# An antibody Fv against an OmpR/PhoB-type domain

One helical arginine stood out at this site, met by loops from both antibody chains. It belonged to an OmpR/PhoB-type domain-containing protein from *Actinosynnema* sp. ALI-1.44.

Target sequence: MLSDDGSPVRIGSGRLRCLLAALVLKANNVVGFDELVEAVWGDDLPANPRPAVYTLVARLRAIIGNAAAIEAGADGYRLGSRRSRRGVGVVA

Starting Fv: VH: QVQLQQPGTELVNPGASLKMSCKTSGYTFTDHDMHWVKQTPGQGLEWIGAIDPDFGSTSYSQKFKGKATLTTDTSSSTAYMQLSSLTSEDSAVYYCARDLIYFFFYWGQGTSVTVSS VL: QIVLTQSPSSLAVSVGEKVTLSCKSSQSLLLPDSNTNALAWYQQKSGRSPKLLLHWATTRASGVPDRFTGSGSGTDFTLTISSVKAEDLAVYYCQQAYSDPLTFGGGTKLEIK

The two are predicted to dock like this:
């Protein structure tokens, strides 16, 4: 994933990396709430999974900025393209 | 049960550096970020920064950049904070706190740092 | 950074009284796509580390008595103690988890008459 200026987006937190990976693997498709929880926490579920996901999504949005869009869907989130079609890092 | 153990007191000279520990037990050390919080006597709480022990990445409050350095030793399940160039303004209680999604369910008992003249 | 302003700075009440403590944020703490607010309340007794009372504004941490309730959304939040006990003598802090740097309010000192 590349930022608006073409540089790689840096994700420092391991849980944020897991969240992003789950969204990237199913890009443009909604990843359901239960699948997101499983991707981030596995068998070590938080007591309040929905607020935990909302918090992580808000933080991930702040980090990735305009490089991609994280959109709410039916009981989940999806990674889609931004309205601004920036062709950063295009190969051939 | 989750435990975060910190040394109780540190007396240090102005201009010195101090590296303090937060030894953990009762959970998988690399599964949670470790945060550090400063409390001055009669003052509020100030967030210093956090470290992801799995990845080694850090974040710092702007006020503490250049003052605090966060590290971990995963083999001993221990987080560290080093304070550099100590002054009397660094005299405080310093807590380590393990987050759960940026809220602190577990706190160390705090290290009381006194910078003597 | 997000500034949290707590009021009052201190108060004294009798056992059994209802107490309301205010925390006001310089910007909304409402997480997008939700009714969830990124705010916590802590209790700190003298000589002890802080103890989490509530997170996401209204959710009690395990073991916290029912007399502690949280309310509010957006920028205005309240911690209510419905019937104060002597053991509630403490300083109470709010904390936002919306963005880095994480910040705390200045605290409200609760004294028991």
């Amino acid at each position: 994933m590349l930022s608006d200026d073409g540089s790689p987006v840096r994700i420092g937190s391991g849980r944020l990396r897991c969240l992003l990976a789950a969204l990237v693997l199913k890009a443009n498709n909604v990843v359901g709430f239960d699948e997101l929880v499983e991707a981030v926490w596995g068998d070590d579920l938080p007591a309040n999974p929905r607020p935990a996901v909302y918090t992580l999504v808000a933080r991930l949005r702040a980090i990735i900025g305009n490089a991609a869009a994280i959109e709410a869907g039916a009981d989940g989130y999806r990674l889609g393209s931004r309205r601004s079609r920036r062709g950063v890092g295009v190969v051939a | 049960q989750v435990q975060l153990q910190q040394p109780g007191t540190e007396l240090v000279n102005p201009g010195a550096s101090l590296k303090m520990s937060c030894k953990t037990s009762g959970y998988t050390f690399t599964d949670h970020d470790m945060h550090w919080v400063k409390q001055t006597p009669g003052q509020g709480l100030e967030w210093i920064g956090a470290i992801d022990p799995d990845f080694g990445s850090t974040s710092y409050s702007q006020k503490f950049k250049g003052k605090a350095t966060l590290t971990t030793d995963t083999s001993s399940s221990t987080a560290y904070m080093q304070l550099s160039s100590l002054t009397s303004e660094d005299s405080a209680v310093y807590y380590c706190a393990r987050d759960l999604i940026y809220f602190f369910f577990y706190w160390g008992q705090g290290t009381s740092v006194t910078v003597s003249s | 950074q997000i500034v949290l302003t707590q009021s009052p700075s201190s108060l004294a009440v009798s056992v059994g009284e209802k107490v309301t403590l205010s925390c006001k944020s310089s910007q909304s703490l409402l997480l997008p796509d939700s009714n969830t607010n990124a705010l916590a309340w802590y209790q700190q007794k003298s000589g002890r580390s802080p103890k989490l009372l509530l997170h996401w504004a209204t959710t009690r941490a395990s073991g916290v008595p029912d007399r502690f309730t949280g309310s509010g959304s957006g920028t205005d939040f309240t911690l209510t103690i419905s019937s104060v006990k002597a053991e509630d003598l403490a300083v109470y802090y709010c904390q936002q988890a919306y963005s880095d740097p994480l910040t705390f309010g200045g605290g409200t000192k609760l004294e028991i008459k």

All structures and effects on binding were computed, not measured. Numbering is sequential along each chain, and residues without a VH or VL label are the target's.

That arginine, Arg59, formed a salt bridge with VL Asp100 and lay against VH Tyr102. Each step made two edits to the parent sequence, the best design so far.

## The surface around Pro51 and Tyr54

Step 1 changed VL histidine 55 to tyrosine and VL tryptophan 56 to serine. The framework histidine grazed Asn48, while the tryptophan covered Asn48, Pro51 and Ala52 and hydrogen-bonded to Thr55. With these edits in place, predicted binding fell. The tyrosine brushed Ala47 and Asn48, and the serine scarcely reached Pro51. Losing the broad indole ring probably outweighed new contacts made by VH.

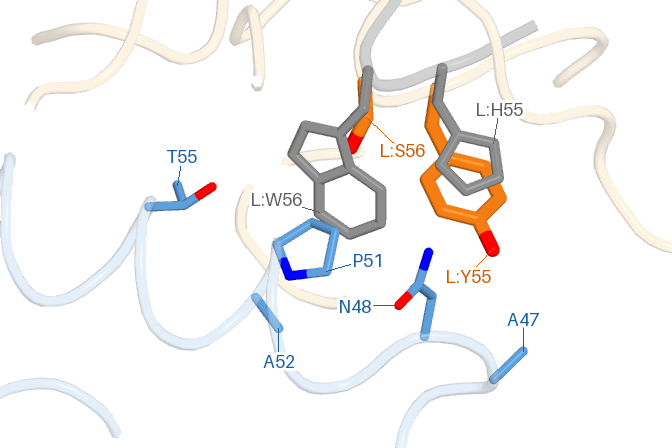
VL tryptophan 56 to serine and histidine 55 to tyrosine near Asn48, Pro51 and Thr55, with old side chains gray, new ones orange and target residues blue. Here and below, any dashes link polar atoms that lie close in one sampled model; the discussion ignores those that don't recur across predictions.

Step 2 changed VL serine 34, which rested on Tyr54, to glycine, and VL leucine 102, at the fringe of Arg59, to alanine. Predicted affinity dropped far below that of the parent sequence. No reliable complex emerged, and such modest contacts did not explain so large a loss.

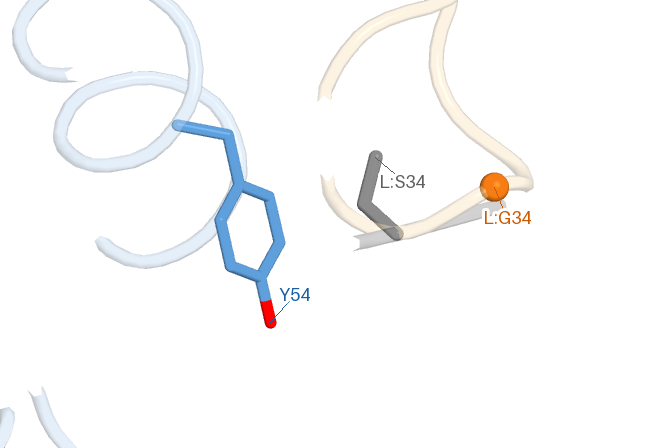
VL serine 34 to glycine beside Tyr54.

Step 3 changed VH aspartate 52 to asparagine and VL leucine 31 to arginine. The aspartate hydrogen-bonded to the Gly14 backbone, and the leucine lay against Tyr54 and Thr55. The resulting binder was predicted to underperform the parent sequence badly, and its placement was uncertain. Both edits made it more positive, which may have suited this arginine-rich site poorly.

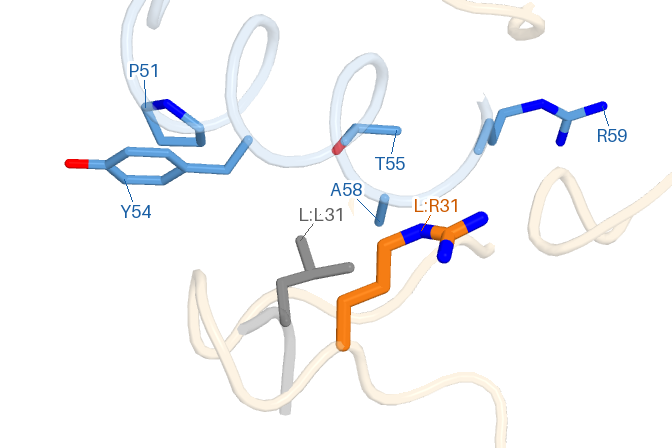
VL leucine 31 to arginine near Tyr54, Thr55 and Arg59.

Step 4 changed VL aspartate 33 to threonine and VL tryptophan 56 to phenylalanine. The aspartate formed a salt bridge with Arg61 and leaned on Ala72 and Tyr77; the tryptophan spanned the Pro51 patch. With both in place, predicted binding fell sharply, leaving no dependable model. Threonine lacks the charge and phenylalanine the hydrogen-bond donor, so either could have mattered.

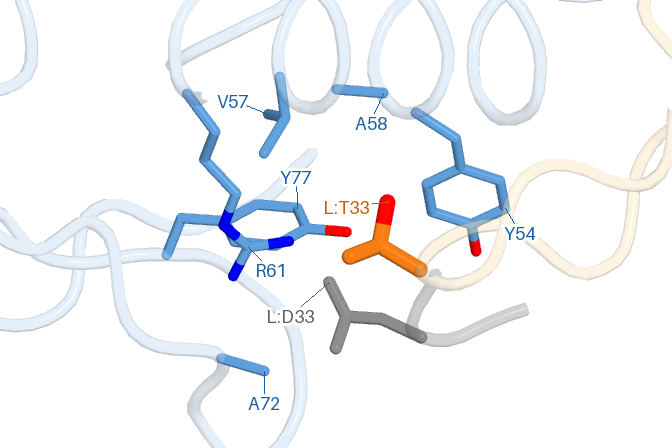
VL aspartate 33 to threonine near Arg61, Ala72 and Tyr77.

## Arg15, Arg17 and the helix bearing Arg59

Step 5 changed VH histidine 32, which skimmed Arg15, to asparagine, and VH phenylalanine 55, which lay on Arg17, to tryptophan. Computed affinity roughly matched that of the parent sequence, which was kept. Both new residues repeated the old contacts, and VH Asp99 gained a salt bridge to Arg15. Either aromatic ring apparently offered Arg17 a suitable face.

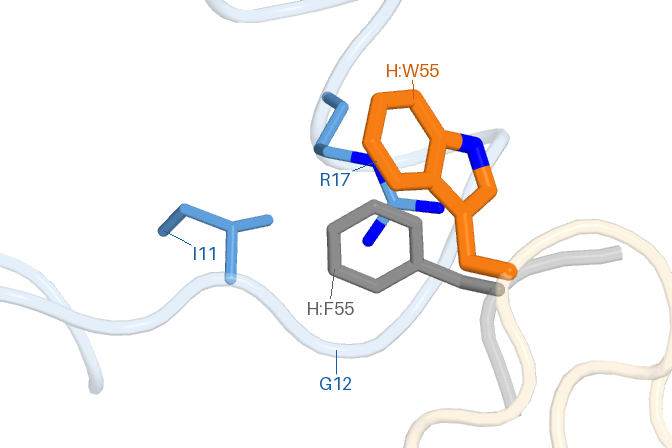
VH phenylalanine 55 to tryptophan near Ile11, Gly12 and Arg17.

Step 6 changed VL histidine 55 to tyrosine and VL leucine 102 to phenylalanine, replacing light contacts with Asn48 and Arg59, respectively. This binder was expected to underperform the parent sequence. The phenylalanine settled against Arg59, but the tyrosine made no lasting contact. Although VH His32 gained hydrogen bonds, the backbones of VH Asp31 and VL Ala97 lost theirs to Arg15 and Arg59, possibly the costlier change.

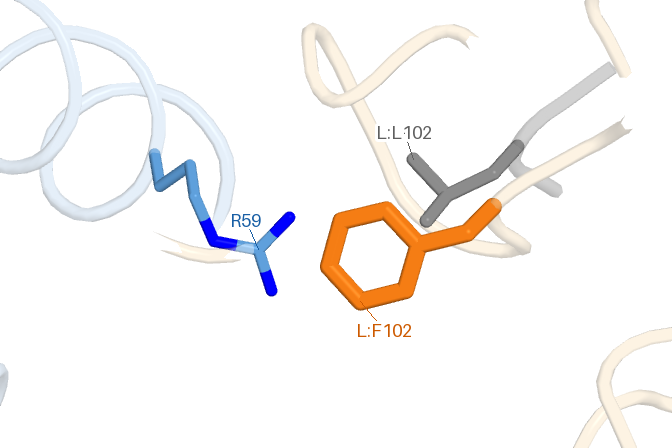
VL leucine 102 to phenylalanine beside Arg59.

Step 7 changed VH aspartate 33, just touching Ser13, to tyrosine, and VL leucine 31, on Tyr54 and Thr55, to tyrosine. With the two rings in place, predicted binding fell steeply. No trustworthy arrangement was found, so crowding by either ring remained only a possible explanation.

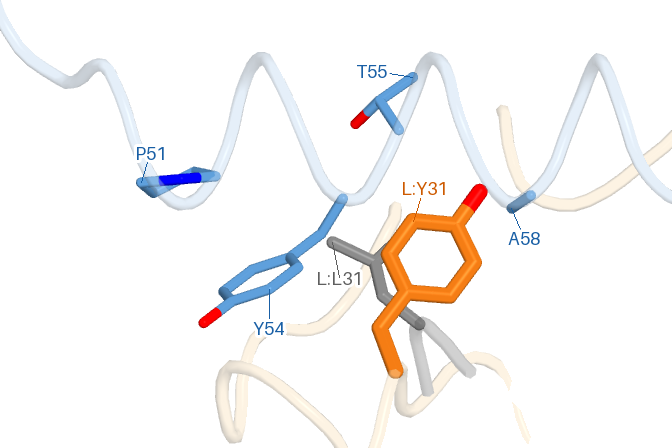
VL leucine 31 to tyrosine near Pro51, Tyr54 and Thr55.

Step 8 changed VH histidine 32, at the edge of Arg15, to leucine, and VH tyrosine 102, against Thr55 and Arg59, to serine. Predicted affinity decreased relative to the parent sequence. The leucine still only grazed Arg15. The serine hydrogen-bonded to Arg59, but this probably did not replace the ring's packing.

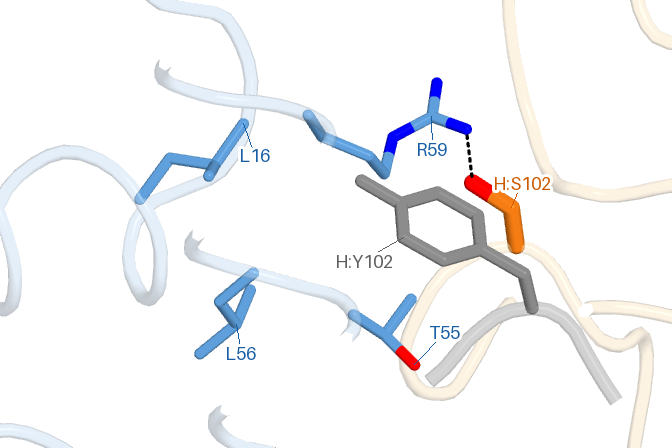
VH tyrosine 102 to serine near Thr55, Leu56 and Arg59.

## Aromatic contacts and the charges at Arg59 and Arg61

Step 9 changed VH phenylalanine 55 and VL tryptophan 56 to leucine, removing the rings from Arg17 and the Pro51 patch. The binder was predicted to fall far short of the parent sequence and could not be placed reliably. Serine at VL 56 had accompanied a milder loss, hinting that the VH ring also mattered.

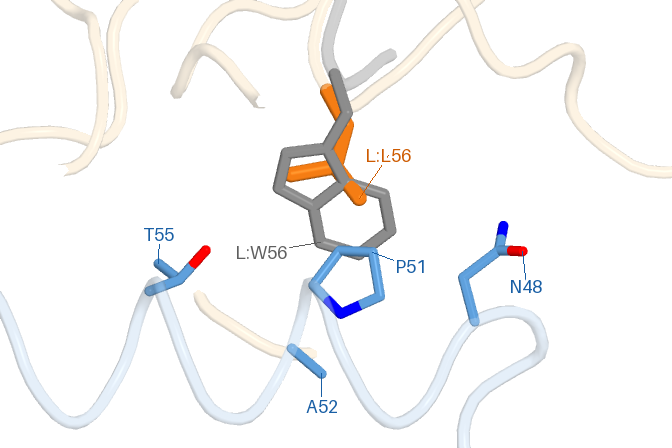
VL tryptophan 56 to leucine near Asn48, Pro51, Ala52 and Thr55.

Step 10 changed VL proline 32 to lysine and VL aspartate 33 to asparagine. The proline brushed Ala58, Arg61 and Tyr77, and the aspartate paired with Arg61. With these edits, computed binding dropped heavily, and no convincing complex formed. Likely reasons included the lost acid, a new positive charge near Arg61 and a loop no longer stiffened by proline.

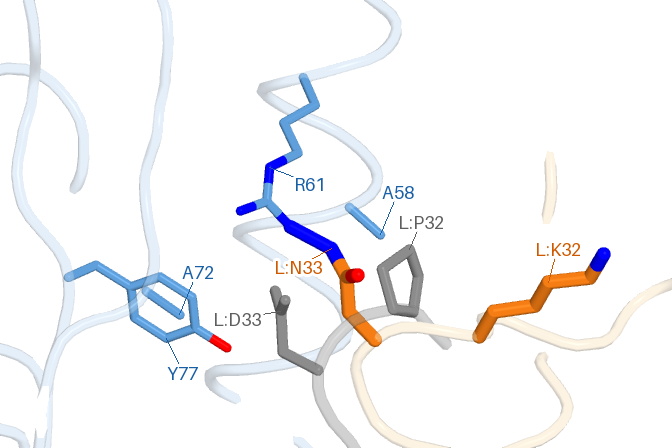
VL aspartate 33 to asparagine and proline 32 to lysine near Arg61 and Tyr77.

Step 11 changed VH tyrosine 102, on Thr55 and Arg59, to arginine, and VL threonine 59, which grazed Asn48, to valine. Modelled affinity declined relative to the parent sequence. The valine kept that faint contact, while the arginine lay against Arg59, bringing like charges together. Repulsion may explain why hydrogen bonds to Gly12, Arg15 and Arg59 disappeared.

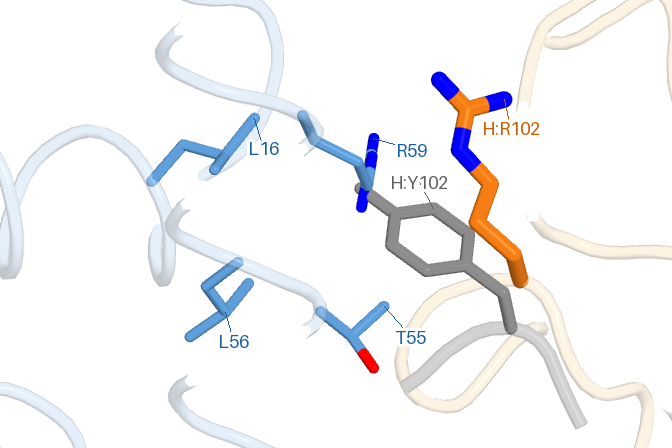
VH tyrosine 102 to arginine near Thr55, Leu56 and Arg59.

Step 12 changed VH tyrosine 102 to phenylalanine and VL aspartate 100 to lysine; both original residues engaged Arg59. The binder was predicted to trail the parent sequence by a wide margin, with no well-defined position. Reversing a salt-bridge charge seemed the likelier cause, though the missing hydroxyl was not tested alone.

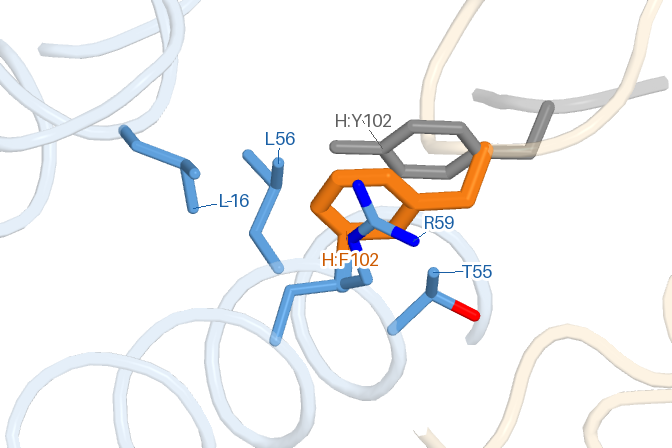
VH tyrosine 102 to phenylalanine near Leu16, Thr55 and Arg59.

Step 13 changed VL leucine 31, on Tyr54 and Thr55, to glutamate, and VL leucine 102, bordering Arg59, to tryptophan. With this pair in place, predicted binding fell greatly, and the complex was unresolved. Arginine, tyrosine and glutamate at VL 31 had now all accompanied large losses, suggesting a preference for a compact nonpolar side chain.

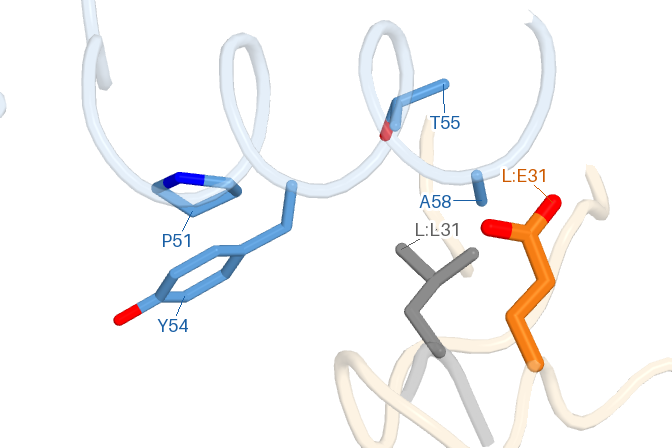
VL leucine 31 to glutamate near Tyr54, Thr55 and Ala58.

Step 14 changed VL aspartate 33, the partner of Arg61, to isoleucine, and VL serine 99, lightly touching Arg59, to arginine. Expected affinity sank far below that of the parent sequence, without a credible binding mode. Every replacement of this aspartate had removed its charge and fared similarly, implicating the salt bridge, although each had a companion edit.

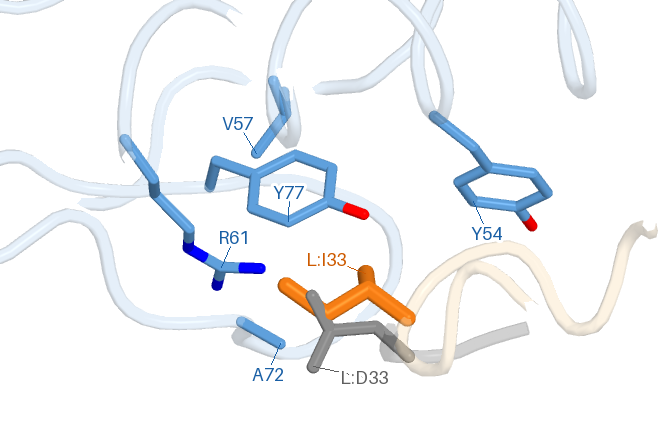
VL aspartate 33 to isoleucine near Arg61 and Tyr77, with the variant overlaid on the earlier design's pose.

## CDR-H3 and the patch around Trp41

Step 15 changed VH leucine 100, which had no lasting target contact, to phenylalanine, and VL tyrosine 98, which skimmed Arg59, to leucine. This binder was predicted to outbind the parent sequence and replaced it. The phenylalanine reached Pro46, while the leucine only brushed Ala58 and Arg59. New ring-on-proline packing was a plausible source of the gain, though neither edit was isolated.

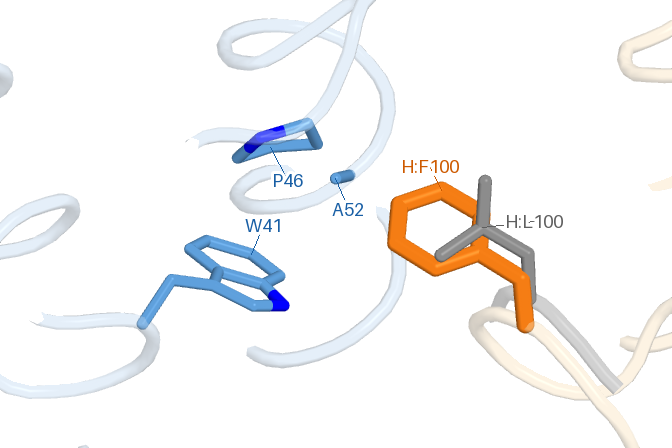
VH leucine 100 to phenylalanine near Trp41, Pro46 and Ala52.

Step 16 changed VH isoleucine 101, now against Thr55 and Leu56, to alanine, and VL threonine 36, on Pro51, to serine. With both in place, predicted binding rose, and they were carried forward. The alanine met Ala52, and the serine grazed Pro51 and Tyr54. VH Tyr102 gained a hydrogen bond to Ser13 and packing on Leu56, while VH Asp52 settled on Gly14. The smaller side chains may have let their neighbors sit closer.

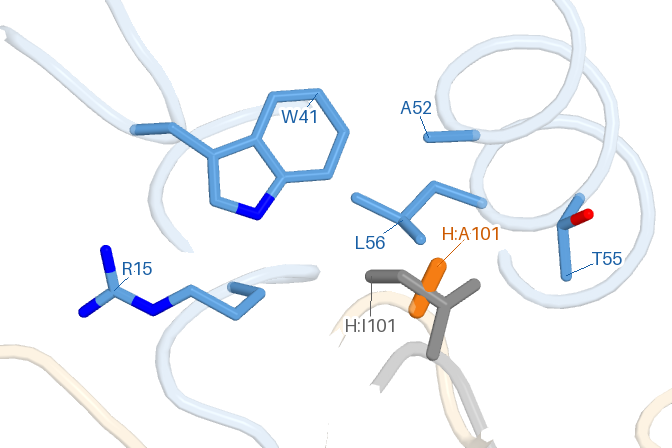
VH isoleucine 101 to alanine near Trp41, Ala52, Thr55 and Leu56.

Step 17 changed VH phenylalanine 100, by then covering Trp41, Pro46 and Ala52, to glycine, and VL alanine 97, whose backbone hydrogen-bonded to Arg59, to serine. Predicted affinity decreased relative to the parent sequence, which was retained. The serine preserved the backbone bond, but the glycine made no stable contact, pointing to the missing ring as the likely cause.

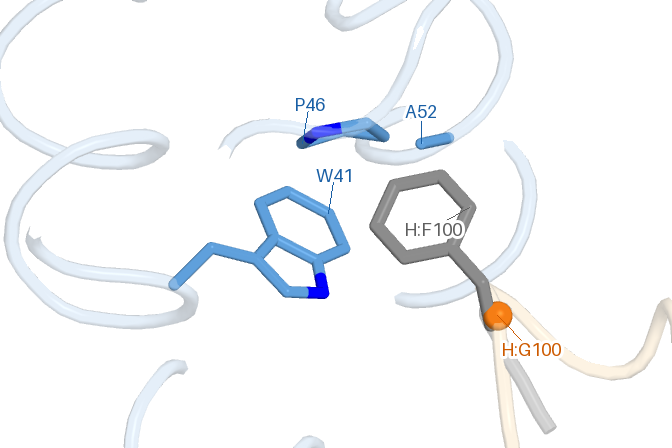
VH phenylalanine 100 to glycine near Trp41, Pro46 and Ala52.

## What the predictions favored

The best design came from step 16 and carried VH Phe100 and Ala101 with VL Ser36 and Leu98. It was predicted to bind far better than the starting Fv, with moderate confidence in the modelled interface.

Final Fv: VH: QVQLQQPGTELVNPGASLKMSCKTSGYTFTDHDMHWVKQTPGQGLEWIGAIDPDFGSTSYSQKFKGKATLTTDTSSSTAYMQLSSLTSEDSAVYYCARDFAYFFFYWGQGTSVTVSS VL: QIVLTQSPSSLAVSVGEKVTLSCKSSQSLLLPDSNSNALAWYQQKSGRSPKLLLHWATTRASGVPDRFTGSGSGTDFTLTISSVKAEDLAVYYCQQALSDPLTFGGGTKLEIK

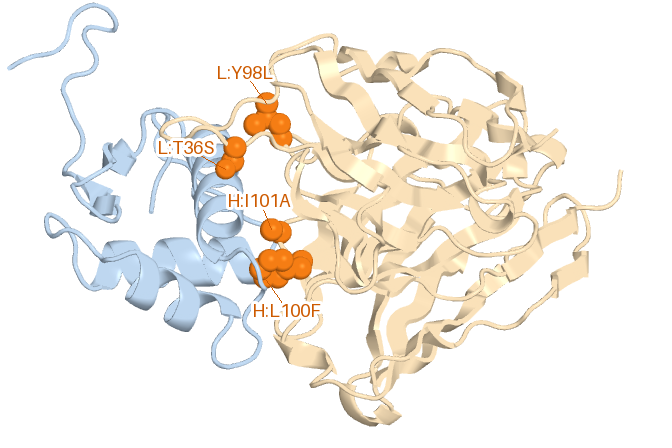
The whole final complex, with the target pale blue, the binder pale orange and side chains that differ from the start as orange spheres.

Because edits came in pairs, preferences at single positions remained inferences. The predictions favored acids facing the target's arginines: VL Asp33 at Arg61, VL Asp100 at Arg59 and VH Asp52 at Arg17. They also favored rings on exposed surfaces: VL Trp56 over Pro51, VH Phe100 over Trp41 and Pro46, VH Tyr102 against Leu56 and Arg59, and phenylalanine or tryptophan at VH 55 against Arg17.

Between these anchors, the models preferred leucine at VL 31 and small residues at VH 101 and VL 36. The changes to avoid were removing the acids, shrinking the rings, placing bulk or charge at VL 31, and adding positive charge near Arg59 or Arg61.